# Redesigning a lysozyme minibinder, mutant by mutant

The target is a lysozyme from Pseudomonadota: MASRIKTSVVIGMVATALISGAEGLRTQAYKDPVGIPTICFGETRGVKIGDTATREQCRAMLDGRLVEISAAIDRCLVTAVPDMSYAALLSLAYNIGSGAFCASTLVKKANAGDVAGACEEILRWDKAGGVALPGLTRRRGDEHDLCRQGLGGKPHSRGAGI

The starting binder is: MAVRRLTREEIKEGLREFYEAVKAGRVTAAELFVFEGLLVYLLERYPEPIDPIRAAVRRLARRVLRGRGKPSIEEVVELYRRVLRHLE

A model of the two together, with the target as the first chain:
């Protein structure tokens, strides 16, 4: 990969923004809406109520998880996707897990050349514990709109022009 | 496409590149999300002064993403200047 530092920086920064805006930063473990112990920027792996972390530790956790998840989804998402769309998909995969992402209809559509249809699939991931959550729906909407705008098309998902 | 932690110098360069884009009139939702992401990096060291700025940037980014009007260059430059006051 003849990576320019700006390309990897852009993807990481946009994914970080999407995740931090949706998850917030909590230095003390808390229960999410379905009771899962969560800390930092939405990290759940190995988390127990009572755990704490510094802001520096939370940043390191996010950076490490983004590296891990991007490597995992690069193995299953084999089609070229523009940088802004990729950042949106990375944010989704961070939230739902790389396993669910890779098994999704989203990835099947993208790999079949239908990247616009893949962006639409983002909106379906709006449930936790079988219940649609308004906060999750808003998050999916941001990821969807950015995914579509990354393709350079006309993003009229809400009827508003840009 | 490998994602990695940015160095302090890379963060500063990203902020300069963002400012140049804004001066050129490029105030897209994508550019504003990039700016917010850079600010999230700064939260590690400057959480109290940076978090309100980050939140304001997110509100602008969402406004543009929803097609509810482009922020003025002056509005975005002022947020950028607030960040600079904390960087040296």

Every structure and every effect on binding here is a computer prediction, not a measurement.

## 1. F33->L, L43->E

What happens to binding if the starting binder receives F33->L and L43->E?

Prediction: Binding increases greatly, and this mutant becomes the incumbent, the design to beat.

In binder helix 2, L33 keeps phenylalanine's contacts with target V14 and L18 and adds L146. Position 43 only grazes target R55, before and after. Leucine may fit this hydrophobic patch better than a rigid ring, though neither replacement is tested alone.

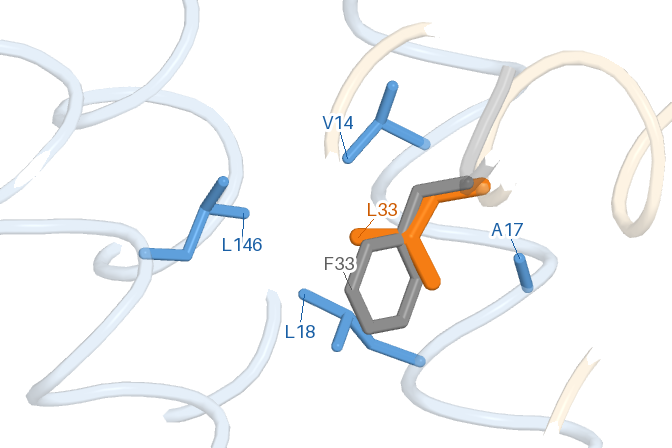
F33->L beside target V14, A17, L18 and L146, with the old side chain gray, the new one orange and target residues blue. Only one of the repeated predictions is pictured each time, with dashes for its possible hydrogen bonds; only those that persist from model to model count as bonds in the text.

## 2. A30->E

Would you expect A30->E to loosen the binder's hold?

Prediction: No, the hold is about the same, and the incumbent stays.

Either side chain rests against target M84 from helix 2. Binder M1 loses backbone hydrogen bonds to target S70 and D74, at no apparent cost.

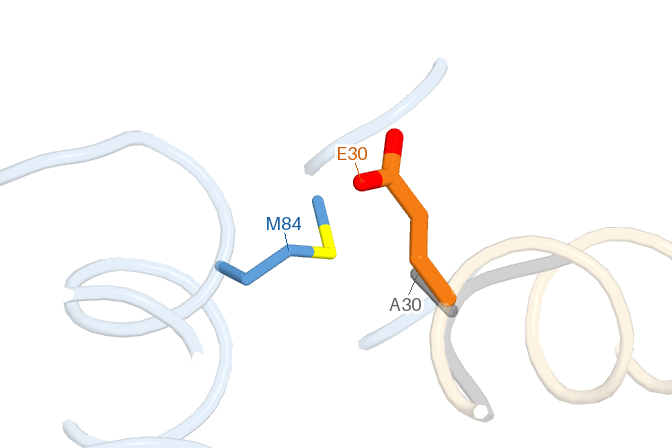
A30->E beside target M84.

## 3. E10->W, R58->Y

Does combining E10->W and R58->Y improve on the incumbent?

Prediction: No, it is a large step backward.

W10, in helix 1, gains hydrophobic contact with target V9 and M13. In helix 3, R58 hydrogen-bonds to the backbone of target A17 and forms a salt bridge with D142, while tyrosine offers D142 only a neutral hydrogen bond. Losing the charge may outweigh the new packing.

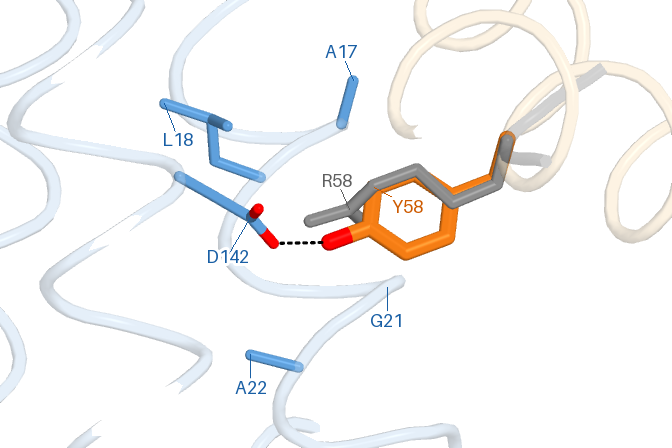
R58->Y near target A17, G21 and D142.

## 4. R16->Q, L33->T

With R16->Q and L33->T, is the binder stronger or weaker?

Prediction: Much weaker, so the incumbent stays.

The mutant cannot be placed reliably on the target. Binder R16 has no consistent contact to lose, so suspicion falls on T33, small and polar where leucine meets target V14, L18 and L146.

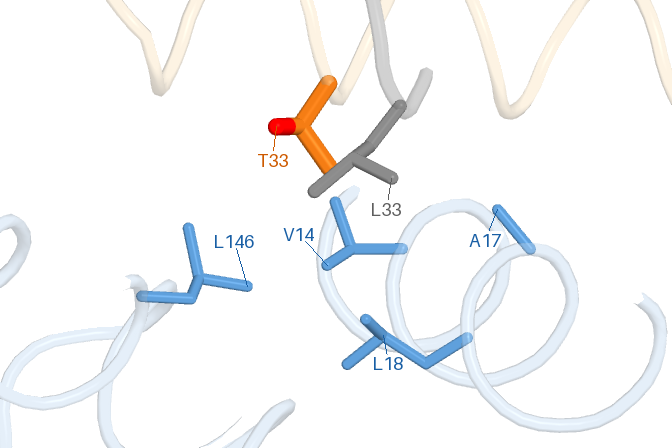
L33->T near target V14, L18 and L146.

## 5. V40->L

Is V40->L better, worse or the same for binding?

Prediction: Better, and it becomes the incumbent.

This helix 2 position keeps target T16 and S20 but gives up F41. Elsewhere, binder V3, R4 and E43 settle against target V67, V9 and R55, respectively. The longer side chain may seat the whole binder more snugly.

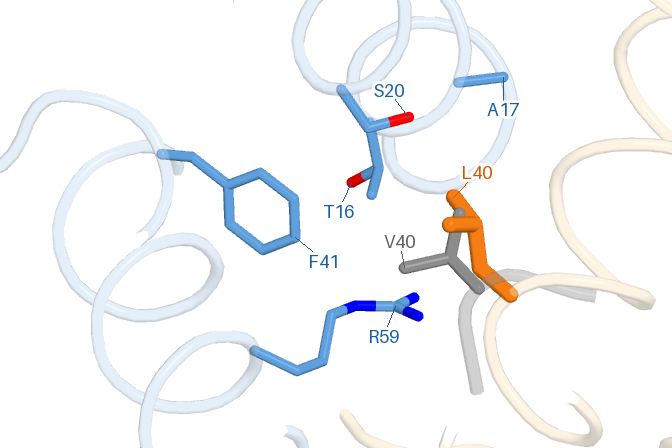
V40->L near target T16, S20 and F41.

## 6. E13->A, A30->E, E44->T, R62->I

What is the verdict on E13->A, A30->E, E44->T and R62->I: tighter, looser or the same?

Prediction: Looser, so none is kept.

Binder A13 nearly loses target R4, and T44 trades target R55 and E56 for R59. In helix 3, I62 cannot reproduce arginine's salt bridge to target D142. With A30->E neutral earlier, these three lost charges are the likelier causes.

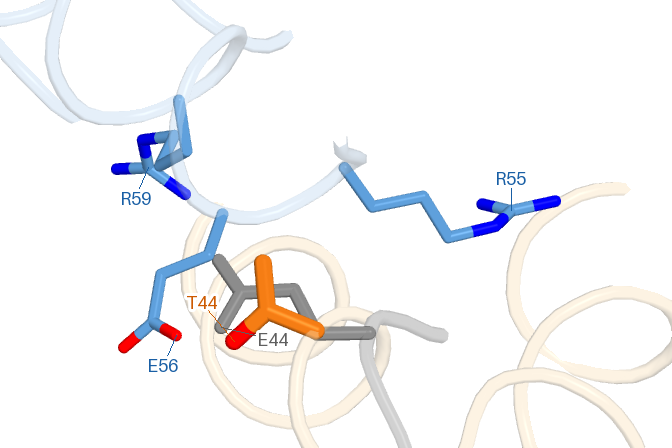
E44->T near target R55, E56 and R59.

## 7. R5->Q

What happens to binding with R5->Q?

Prediction: Binding decreases, and the incumbent stays.

From the binder's opening loop, R5 brushes target E56, R59 and D63, whereas glutamine makes no lasting contact. Even loose attraction to the acidic residues may be useful.

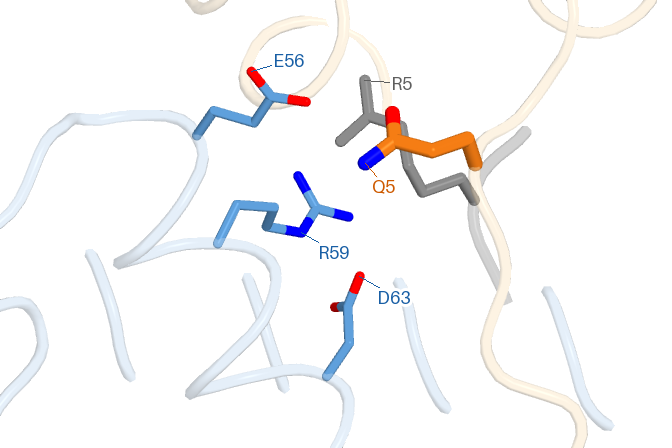
R5->Q near target E56, R59 and D63.

## 8. E17->L, L38->F, R54->Q, R62->Q

Would E17->L, L38->F, R54->Q and R62->Q loosen the hold?

Prediction: Yes, it loosens greatly.

In helix 1, L17 exchanges hydrogen bonds to target S3 and the R4 backbone for contact with I5. Binder F38 also reaches I5, Q54 loses a faint contact with target S20, and Q62 drops the D142 salt bridge. The added hydrophobic contact seems poor compensation for the polar bonds.

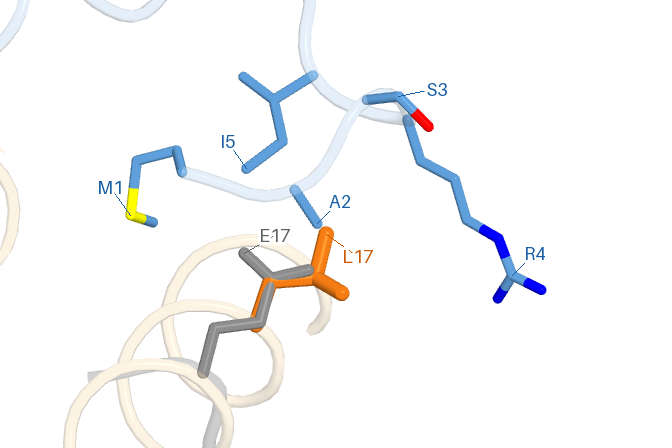
E17->L near target S3, R4 and I5.

## 9. E36->Q

Is E36->Q an improvement on the incumbent?

Prediction: No, a step backward.

Still lying against target A17 from helix 2, Q36 gains a hydrogen bond to its backbone, while binder R58 loses its own. Glutamine can donate a hydrogen bond where glutamate cannot, so it may be displacing a better partner.

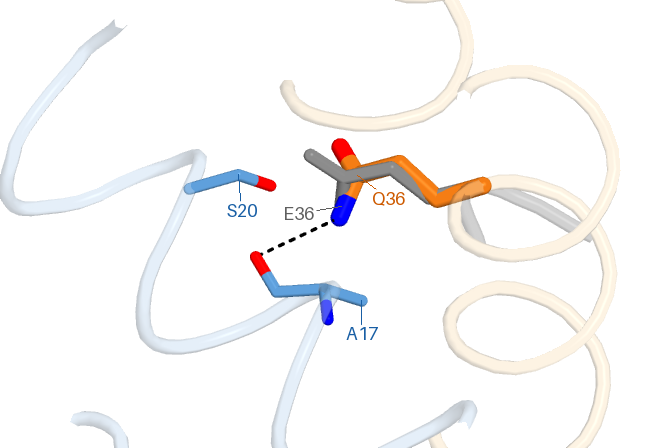
E36->Q near target A17 and S20.

## 10. A30->E, A56->E

Do A30->E and A56->E make a stronger binder or a weaker one?

Prediction: Neither; it binds about equally, and the incumbent stays.

Binder position 30 again keeps target M84. Position 56, in helix 3, makes no regular contact with either side chain, which probably explains its tolerance.

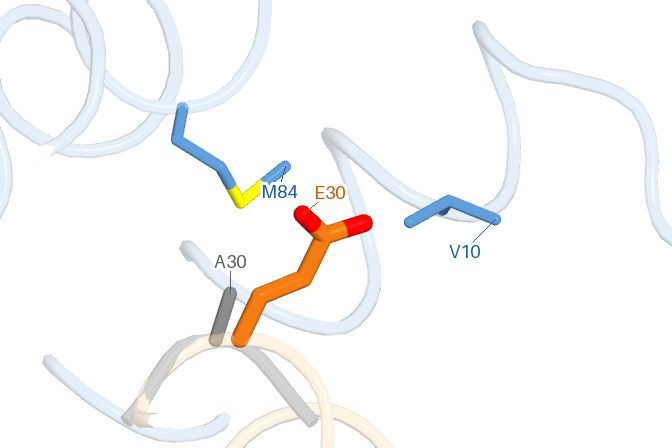
A30->E near target V10 and M84.

## 11. L6->K, E17->S, R26->L, A29->R

Is binding better, worse or the same with L6->K, E17->S, R26->L and A29->R?

Prediction: Far worse.

No trustworthy binding arrangement emerges. Lysine puts a charge where the binder's loop residue L6 meets hydrophobic target I5, V9 and M13, and serine may be too short for E17's hydrogen bonds. Binder positions 26 and 29 are marginal contacts in the incumbent, but no single cause can be assigned.

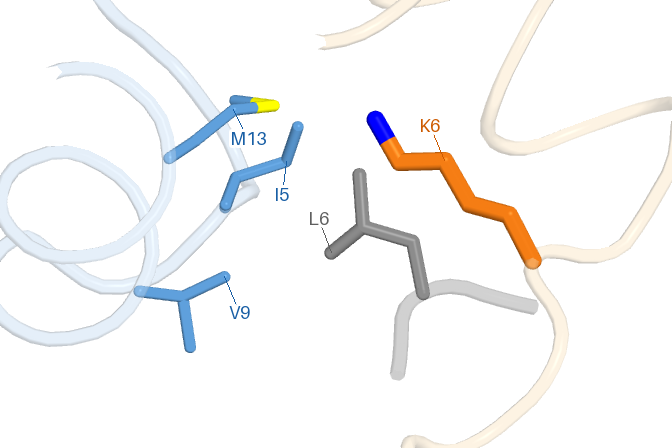
L6->K near target I5, V9 and M13, with the mutant laid onto the earlier design's pose.

## 12. R66->Y

Does R66->Y give tighter, looser or unchanged binding?

Prediction: Much looser.

From helix 3, R66 forms salt bridges with target D142 and D145 and hydrogen-bonds to the backbones of R138 and G141. Tyrosine only hydrogen-bonds to D142 and leans on D145. This acidic patch appears to need arginine's charge and hydrogen-bond donors.

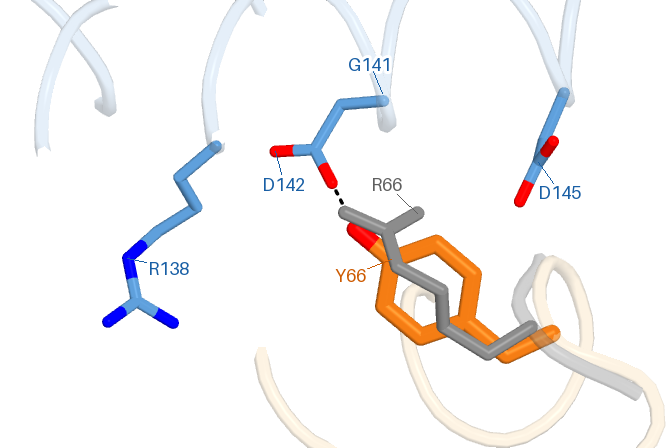
R66->Y near target R138, G141, D142 and D145.

## 13. L40->E, R62->I

What happens to binding with L40->E and R62->I?

Prediction: Binding decreases sharply.

Binder E40 swaps packing against target T16 and S20 for a hydrogen bond to S20, and I62 again forfeits the D142 salt bridge. Either could hurt, since burying a carboxylate is usually costly too.

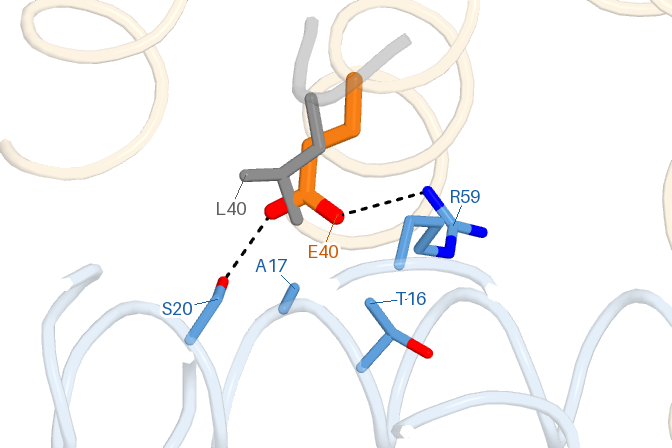
L40->E near target T16 and S20.

## 14. M1->F, E13->R, E17->L, R58->L

Would you expect M1->F, E13->R, E17->L and R58->L to loosen the hold?

Prediction: Yes, by a wide margin.

At the binder's tip, F1 keeps target I11 but loses S70 and Y86. Binder R13 bonds to the backbone of target R4, though it brings like charges together. L17 and L58 surrender hydrogen bonds to the target's S3, R4 and A17. The damage may well be shared.

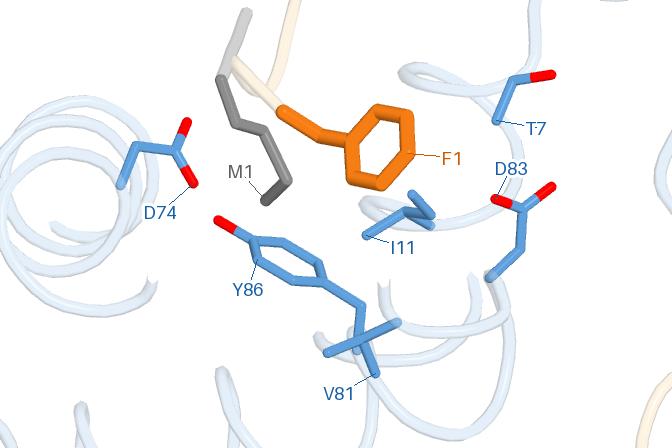
M1->F near target I11, D74 and Y86, with the old binder laid onto the new pose.

## 15. L33->I, L65->R

Does the mutant with L33->I and L65->R improve on the incumbent?

Prediction: No, it falls far behind.

Its position on the target becomes uncertain. In the incumbent, both leucines touch target L146, and L65, in helix 3, also lies along D142 and D145. Isoleucine's different branching or arginine's charge could disrupt this cluster, despite the nearby acids.

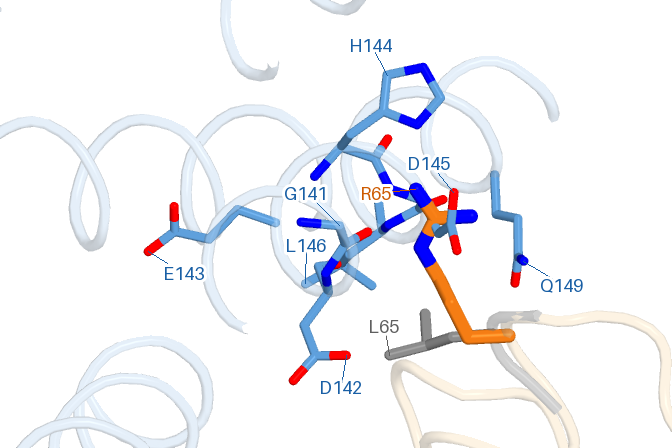
L65->R near target D142, D145, L146 and Q149, with the mutant laid onto the earlier design's pose.

## 16. L6->A, E17->D, A30->E, V83->A

Do L6->A, E17->D, A30->E and V83->A make the binder stronger or weaker?

Prediction: Stronger, and all four pass into the new incumbent.

Binder D17 loses the hydrogen bond to target S3, but keeps the one to R4's backbone and adds a salt bridge with R4. A6 gives up most of leucine's contacts, while binder V3 gains target I11 and S70. E30 keeps target M84, and position 83 stays off the interface. The salt bridge or a reseated opening loop could explain the gain.

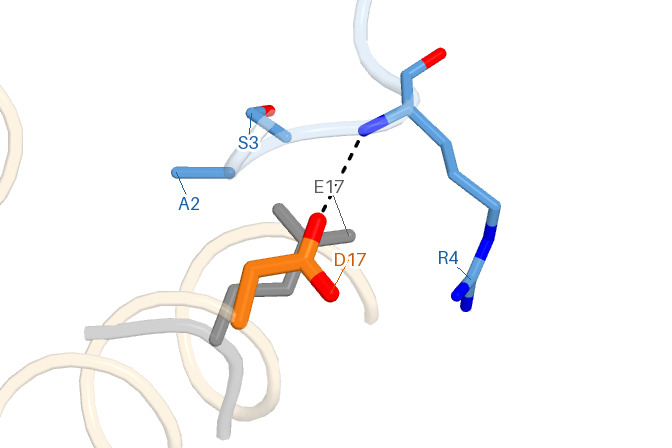
E17->D near target A2, S3 and R4.

## 17. Y41->L

Is Y41->L better, worse or the same for binding?

Prediction: Far worse, so the incumbent stays.

From helix 2, Y41 touches target M13 and R59 and hydrogen-bonds to R59. Leucine retains only the packing against R59, suggesting that tyrosine's reach, its hydroxyl or both matter.

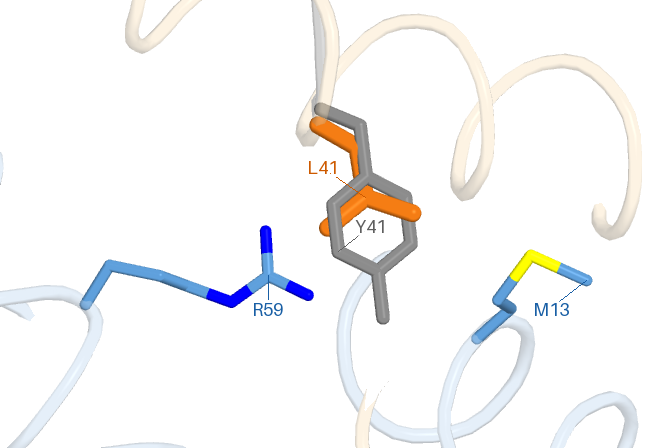
Y41->L near target M13 and R59.

## What this target wants

The best design is mutant 16, predicted to bind far better than the start. It carries L6->A, E17->D, A30->E, F33->L, V40->L, L43->E and V83->A.

Its sequence is: MAVRRATREEIKEGLRDFYEAVKAGRVTAEELLVFEGLLLYLEERYPEPIDPIRAAVRRLARRVLRGRGKPSIEEVVELYRRALRHLE

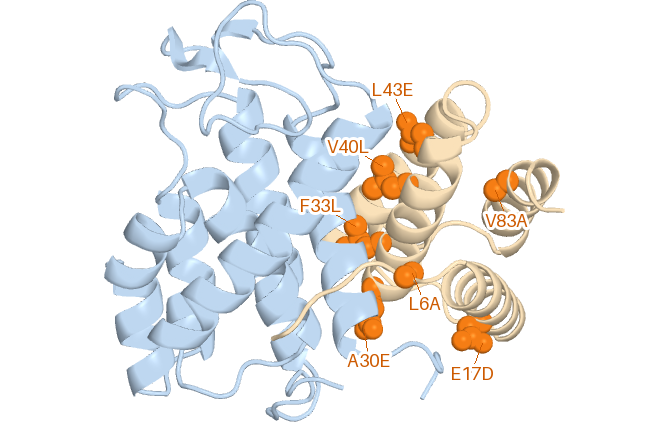
The final complex, with the target pale blue, the binder pale orange and side chains that differ from the start as orange spheres.

The predictions favor a largely hydrophobic face on binder helix 2: L33 against target V14, L18 and L146, L40 against T16 and S20, and Y41 bridging M13 and R59. Binder L65 extends this packing at target L146.

Around it, they favor complementary charges: binder R66, and probably R62, facing the target's D142 and D145 patch, R5 near target D63, and acids at binder 13 and 17 facing target R4. Binder positions 30 and 56 tolerate glutamate.

The clearest changes to avoid are R66->Y and Y41->L, followed by R5->Q and E36->Q. Combined mutants also caution against removing R58 or R62, putting threonine or isoleucine at binder 33, or placing charges at 6, 40 or 65.